Target: helicase associated domain protein from Streptomyces, possibly a single domain of it.

Target sequence: MSLTHCPKTEKSHAEARKGGSPAFERGLAALAQYKARTGSVGPVSRSHIEVLPDGTQVRLGVFLSNSKSRRAKLSTDKLQQLAAVGLDWAS

Starting nanobody (VHH) binder, numbered sequentially along the chain: QVQLVESGGGLVQPRGSLRLSCAASGFMDDASAMSWYRQAPGKEREMVSTIYSDDGGTNYSDSVKGRFTISRDNAKNTVYLHMNSLKPEDTAVYYCNAPPHDRSPWGQGTQVTVSS

In silico complex, binder last:
């Protein structure tokens, strides 16, 4: 039965969700990049967009605002990753 | 709210150099960054370089690191892409764009052709 067999290209979608959401990982990468270049995790304008080396445009200001307002729904792992970059409200 | 006009493209020999210009019309105060992209025929548009408004920091794709330099002239509201050590693989239409892409529509671009 080949119903459970996916082509290699379709398999990438399931593997992309492993270990966390792709949106969260892009947001965390953008925050880390922002800190590396500016020396700080904020304040970040809500309209700020960070462009990753692969060209991905991340709405970092929105990501941070949403993560803060929804922090009670974030997993402990996600909160720890945000706190490790330097967000005081994540600890 | 920002319109961006690319210029400076042309035909250049391998290992040659070229400077592209991206002139902004309108206010640039709200744009967090200015990016160069390129698109070769039949390929997806790809990021080349970004310069940030807040600190002047820069980012480069791996394919152009060490060969291209992005810079900004705030007095002229212009961003430049200085391209050195050009290769036939750099042949593309080059676009500048301020994120987000839906706020700054793509212009006509400027053609860079590196002869093989």
């Amino acid at each position: 039965m080949s119903l459970t067999h996916c082509p290699k290209t379709e398999k990438s979608h399931a593997e992309a969700r492993k270990g966390g959401s792709p949106a969260f990982e892009r947001g965390l990468a953008a925050l880390a990049q922002y800190k590396a270049r500016t020396g700080s995790v904020g304040p970040v304008s809500r309209s700020h967009i960070e462009v990753l080396p692969d060209g991905t445009q991340v709405r970092l200001g929105v990501f941070l605002s949403n993560s803060k307002s929804r922090r009670a729904k974030l997993s402990t792992d996600k909160l720890q990753q945000l706190a490790a970059v330097g967000l005081d409200w994540a600890s | 709210q920002v319109q961006l006009v690319e210029s400076g493209g042309g035909l250049v020999q391998p290992r040659g150099s070229l400077r592209l210009s991206c002139a902004a019309s309108g206010f640039m105060d709200d744009a967090s960054a200015m990016s160069w992209y390129r698109q070769a025929p039949g390929k997806e548009r790809e990021m080349v370089s970004t310069i940030y408004s807040d600190d002047g920091g820069t980012n480069y794709s791996d394919s152009v690191k060490g060969r291209f330099t992005i810079s900004r002239d705030n007095a002229k509201n212009t961003v430049y892409l200085h391209m050195n050590s050009l290769k036939p693989e750099d042949t593309a239409v080059y676009y500048c764009n301020a994120p987000p892409h839906d706020r700054s529509p793509w212009g006509q671009g400027t053609q860079v052709t590196v002869s093989s």

All structures and outcomes here are computed predictions, not measurements, and real binding may differ.

## Trial 1: S32T, T50I, Y52V

Binder S32, in CDR1, grazes target H48 and I49. In CDR2, T50 rests against target V51, while Y52 packs against target R37 and E50 and hydrogen bonds to Q33 and the V51 backbone.

The replacements are predicted to render the binder far less potent, with no reliable binding position. Valine lacks tyrosine's reach and hydrogen bonding, a plausible cause, though the three changes cannot be separated. The starting design remains the running best.

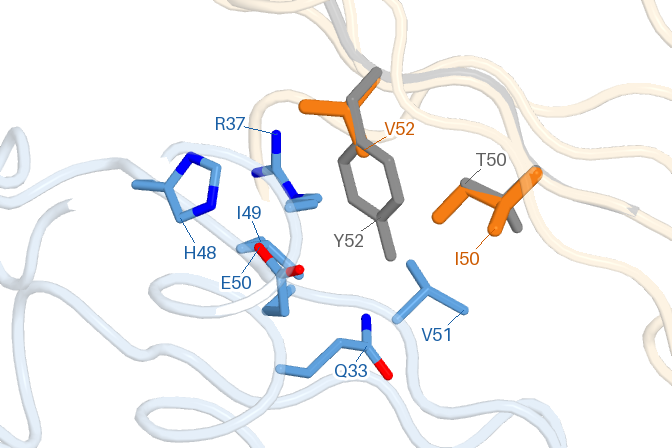
Y52V and T50I laid onto the earlier pose near target Q33, R37, E50 and V51, with old side chains gray, new ones orange and target residues blue. Throughout, dashed lines are the polar contacts of just the one model drawn; only those that persist from model to model count as bonds in the text.

## Trial 2: Y52R, D54Q

Y52R replaces the ring lying against target R37 and E50, and D54Q neutralizes a CDR2 acid that forms a salt bridge with R37.

The variant is predicted to bind far worse and is dropped. It has no dependable pose. Adding a positive charge and removing a negative one beside target R37 may make that patch repulsive.

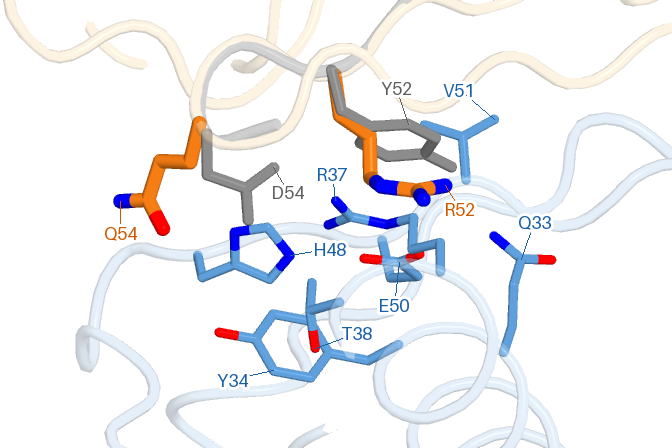
Y52R and D54Q laid onto the earlier pose near target Q33, R37 and E50.

## Trial 3: S32N, Y52R

S32N puts an amide where serine brushes target H48 and I49. Y52R again removes the tyrosine from target R37 and E50, this time with binder D54 intact.

With this pair, the binder ends up with much weaker predicted binding and no clear placement. Keeping D54 is no rescue, so suspicion falls on the shared Y52R. Neither replacement is kept.

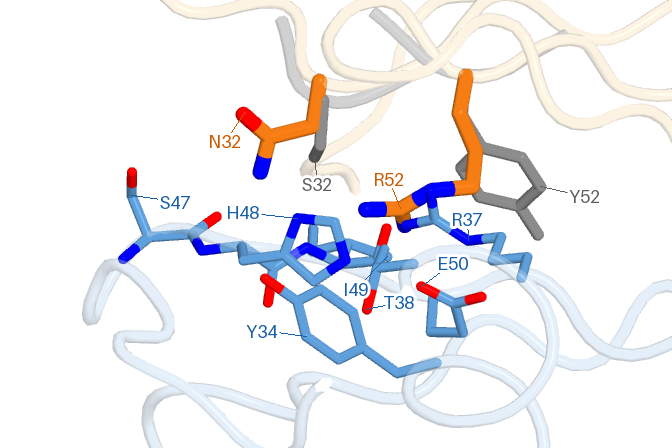
Y52R and S32N laid onto the earlier pose near target R37, H48, I49 and E50.

## Trial 4: S32K, T50I

S32K puts a long, positive side chain at the light contact with target H48 and I49. T50I enlarges the threonine that meets target V51.

The pair is expected to weaken the complex and is set aside. The pose is uncertain even with binder Y52 present. Lysine may suit the target loop poorly, or isoleucine may crowd V51.

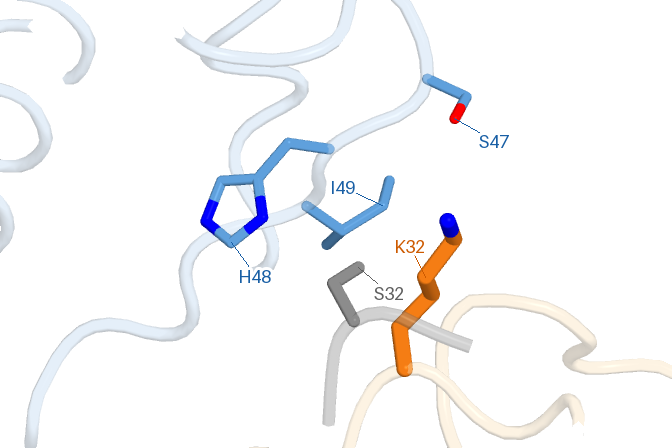
S32K beside target S47, H48 and I49.

## Trial 5: D55E

Binder D55, in CDR2, forms a salt bridge with target R37. Glutamate keeps the charge and adds one carbon.

D55E appears to leave predicted binding about the same and is not adopted. E55 makes no lasting contact, but binder Y37 gains packing against target G55, and binder Y52 a hydrogen bond to target E50. The bridge seems dispensable here, perhaps offset by these gains.

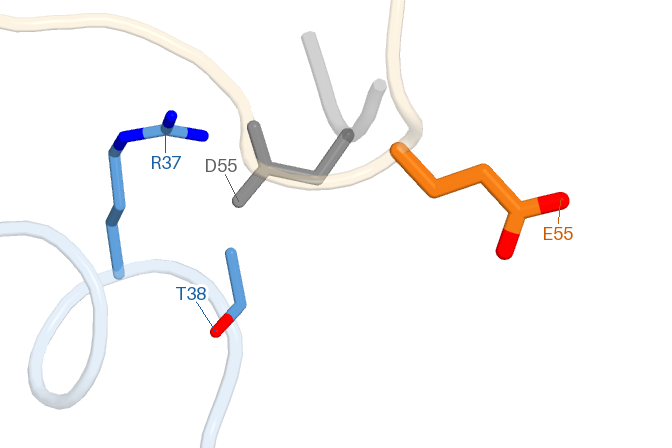
D55E near target R37 and T38.

## Trial 6: S32Q, D55N, D102P

Binder S32 skims target H48 and I49, D55 pairs with target R37, and D102, in CDR3, only just reaches target R59.

The replacements render the binder about equally potent in the prediction, and the starting design stays. Q32 hydrogen bonds to target S47, H48 and the I49 backbone. N55 bonds to the target R37 backbone, and P102 has no stable contact. The new bonds may balance the lost salt bridge.

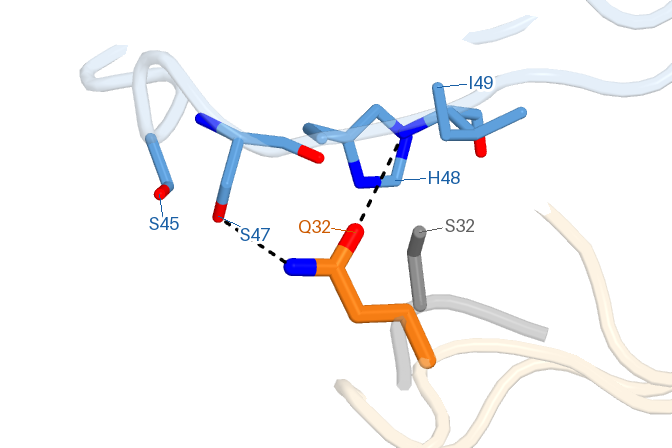
S32Q beside target S47, H48 and I49.

## Trial 7: H101R

Binder H101, in CDR3, hydrogen bonds through its backbone to target Q57.

The H101R variant is predicted to bind better and becomes the running best. R101 makes the same backbone bond, so the contacts do not explain the gain.

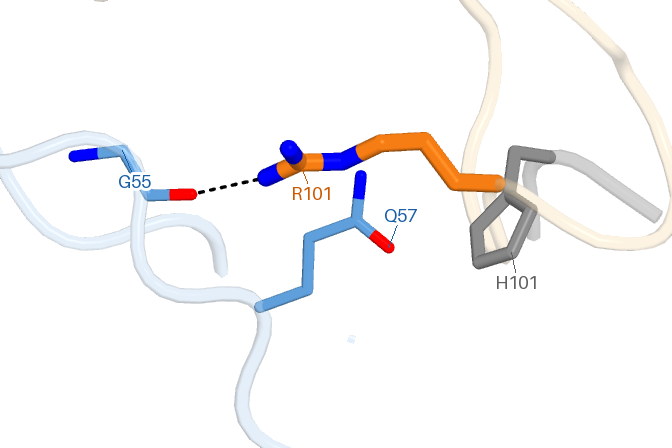
H101R near target G55 and Q57.

## Trial 8: S32N, P100R

In the running best, binder S32 lies against target H48 and hydrogen bonds to the I49 backbone. P100, in CDR3, packs against target I49.

As for this pair, the binder ends up binding better in the prediction, and both replacements carry forward. N32 keeps serine's contacts and adds a hydrogen bond to target H48 and packing against I49. R100 only brushes target I49 and R59. Binder Y37 gains packing and a backbone hydrogen bond at target G55, and binder N97 bonds to target Q57, while R101 loses its bond there. The amide's fit or a relaxed CDR3 could each contribute.

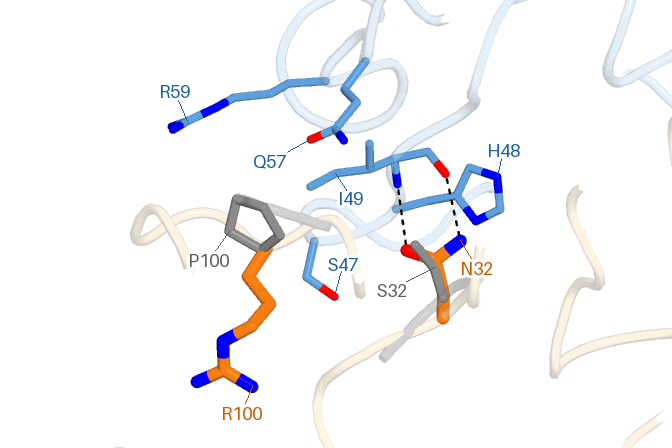
S32N and P100R near target H48, I49, Q57 and R59.

## Trial 9: D54M, N59G

Binder D54 is salt-bridged to target R37, and N59, also in CDR2, lightly touches target Q33 and V51.

These replacements are expected to weaken the complex greatly and are discarded. Neither new residue holds a contact, and the binder shifts. Binder N32 loses its bond to target H48 and its packing on I49, and N97 its bond to target Q57. Losing the negative charge, or loosening CDR2 with glycine, may be responsible.

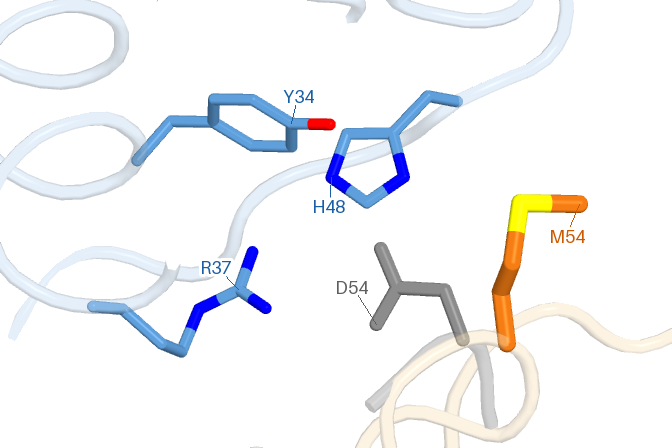
D54M near target Y34, R37 and H48.

## Trial 10: Y52R

Binder Y52 still packs against target R37 and E50 and bonds to Q33 and the V51 backbone. Here it is replaced alone.

Y52R appears to impair predicted binding severely, leaving no credible pose, and is not kept. This replacement is therefore enough to disrupt the modelled interface. Arginine probably cannot reproduce the flat ring's packing, and it brings a like charge toward target R37.

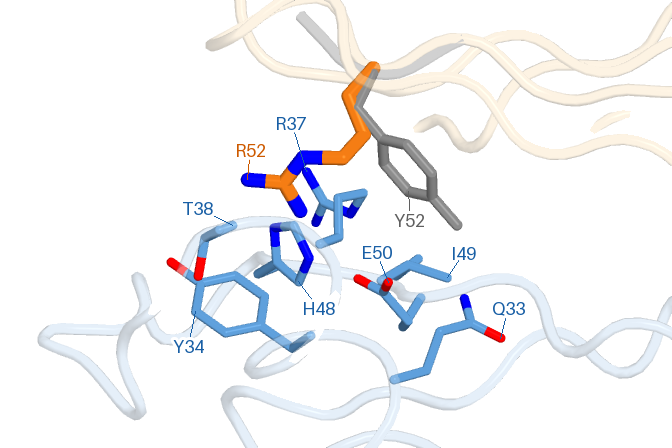
Y52R laid onto the earlier pose near target Q33, R37 and E50.

## Trial 11: S35A, Y52V, N59L

Binder S35, in CDR1, grazes target V51, and N59 grazes target Q33 and V51. Y52 links target Q33 and R37 with E50 and V51.

The replacements are predicted to render the binder much less potent, and the running best stands. No convincing pose emerges. All three remove polar groups, but losing the tyrosine is the likeliest cause, as in trial 1.

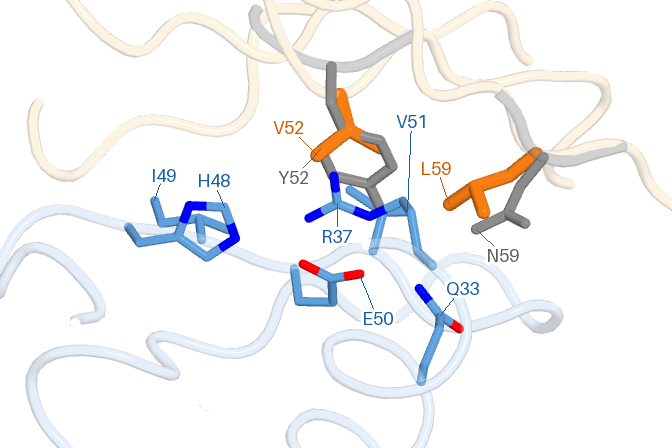
Y52V and N59L laid onto the earlier pose near target Q33, R37, E50 and V51.

## Trial 12: N32D

Binder N32 packs against target H48 and I49 and hydrogen bonds to H48 and the I49 backbone. Aspartate has nearly the same shape but is negatively charged.

The N32D variant is predicted to bind far worse, with no settled pose, so N32 stays. Unlike serine, asparagine and glutamine, aspartate has no side-chain hydrogen bond donor, which the target backbone may need. Burying its charge could also be costly.

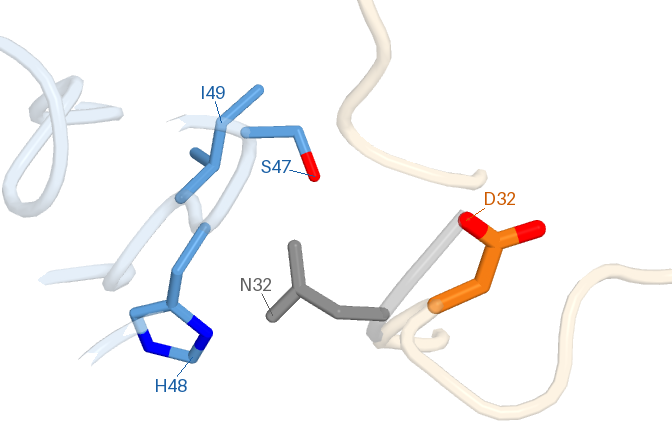
N32D beside target S47, H48 and I49.

## Trial 13: M28T, P99V

Binder M28, in CDR1, has no persistent target contact. P99, in CDR3, packs against target I49 and Q57.

With these two, the binder ends up with stronger predicted binding and becomes the running best. V99 retains proline's partners and also reaches target V51, while T28 makes no steady contact. Binder Y52 gains packing against target H48 but loses its bond to Q33, and binder N32 loses its bond to H48. Branched valine plausibly fills the greasy patch better, though it is not tested alone.

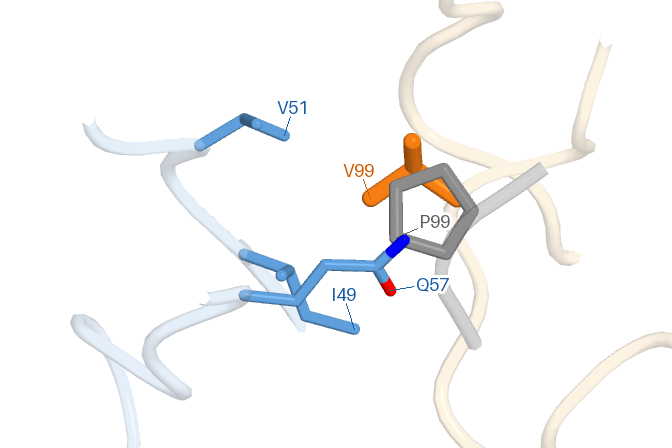
P99V beside target I49, V51 and Q57.

## Trial 14: S53F, D54E, G57T

All three sit in the binder's CDR2. S53 has no regular contact, D54 forms a salt bridge with target R37, and G57 just touches R37.

The set is expected to strengthen the complex and carries forward. T57 both hydrogen bonds to and packs against target R37. F53 and E54 make no steady contact, and binder N97 loses its bond to target Q57. Threonine may compensate for the lost bridge while E54 preserves the loop's charge, but no single replacement can be credited.

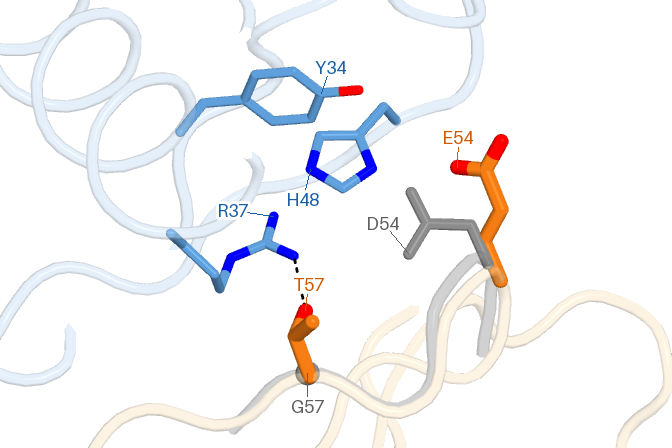
G57T and D54E near target Y34, R37 and H48.

## Trial 15: N32G, Y52L, R100F

Binder N32 packs against target I49 and bonds to its backbone. Y52 now lies against target R37, H48 and E50, bonding to E50 and the V51 backbone. R100 skims target I49 and Q57.

The combination appears to impair predicted binding greatly and is dropped. It yields no trustworthy pose. Glycine and leucine strip side-chain hydrogen bonding from two sensitive positions, which probably matters more than R100F.

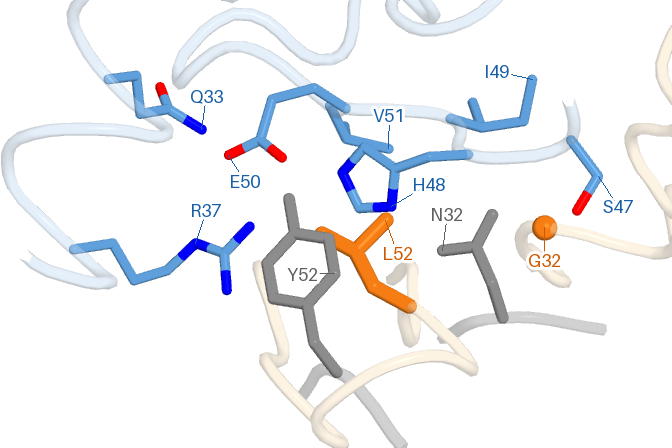
Y52L and N32G laid onto the earlier pose near target R37, H48, I49, E50 and V51.

## Trial 16: D55Q, T58Y, R100I

Binder D55 forms a salt bridge with target R37, which T58 brushes. R100 lightly touches target I49 and Q57.

The replacements are predicted to render the binder less potent and are not kept. Q55 hydrogen bonds to target R37 and packs against T38, while Y58 only grazes R37 and I100 only grazes target I49. Binder N97 and S104 gain bonds to target Q57, and D102 a salt bridge with target R59. However, binder Y37 loses its bond to Q57, and V99 its packing against target V51. These losses, with the D55 bridge, may outweigh the gains.

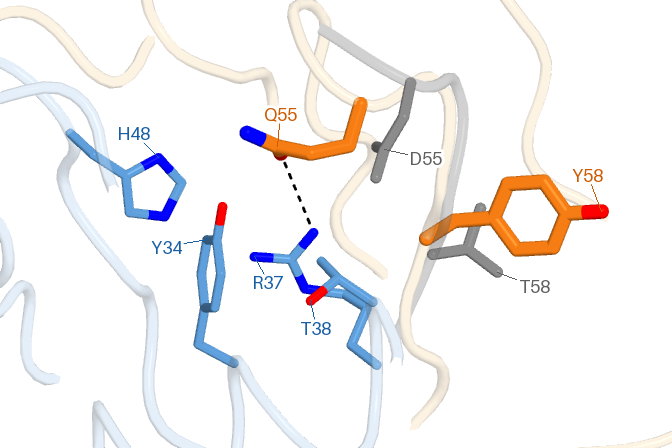
D55Q and T58Y near target Y34, R37, T38 and H48.

## What the predictions favor

The overall best comes from trial 14 and carries M28T, S32N, S53F, D54E, G57T, P99V, P100R and H101R. It has a confidently modelled interface and is predicted to bind far better than the starting design.

Final sequence: QVQLVESGGGLVQPRGSLRLSCAASGFTDDANAMSWYRQAPGKEREMVSTIYFEDGTTNYSDSVKGRFTISRDNAKNTVYLHMNSLKPEDTAVYYCNAVRRDRSPWGQGTQVTVSS

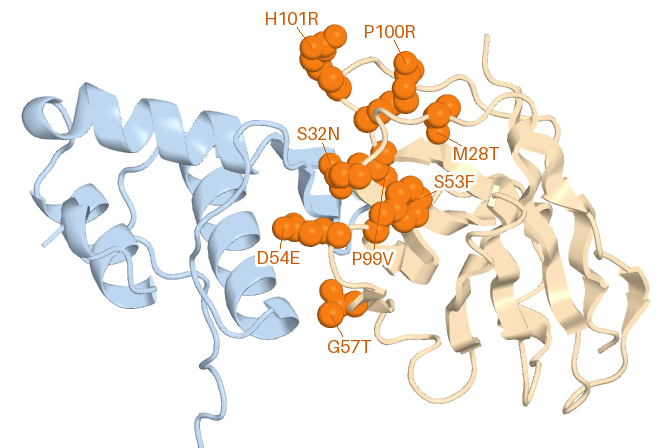
The final complex, with the target pale blue, the binder pale orange and side chains that differ from the start as orange spheres.

The predictions favor tyrosine at binder position 52, spanning helical target R37 and the stretch from H48 to V51. At binder position 32 they favor a neutral hydrogen bond donor such as asparagine, facing the target I49 backbone.

Target I49, V51 and P53 offer nonpolar surface, covered by binder V99 and framework M47. Framework Y37 hydrogen bonds to target Q57 and the G55 backbone, though neither framework position is varied. Arginine at binder position 101 is favored over histidine, although its final bond, to target R59, uses only its backbone.

Target R37 suits acidic and polar partners, here binder D55 and T57, though neither original salt bridge proves essential. Every variant lacking an acid at binder position 54 fares poorly, but each carries another change.

The predictions argue most clearly against Y52R and N32D, each damaging alone. Valine or leucine at binder position 52, and isoleucine at 50, also look unfavorable, on the weaker evidence of combined replacements.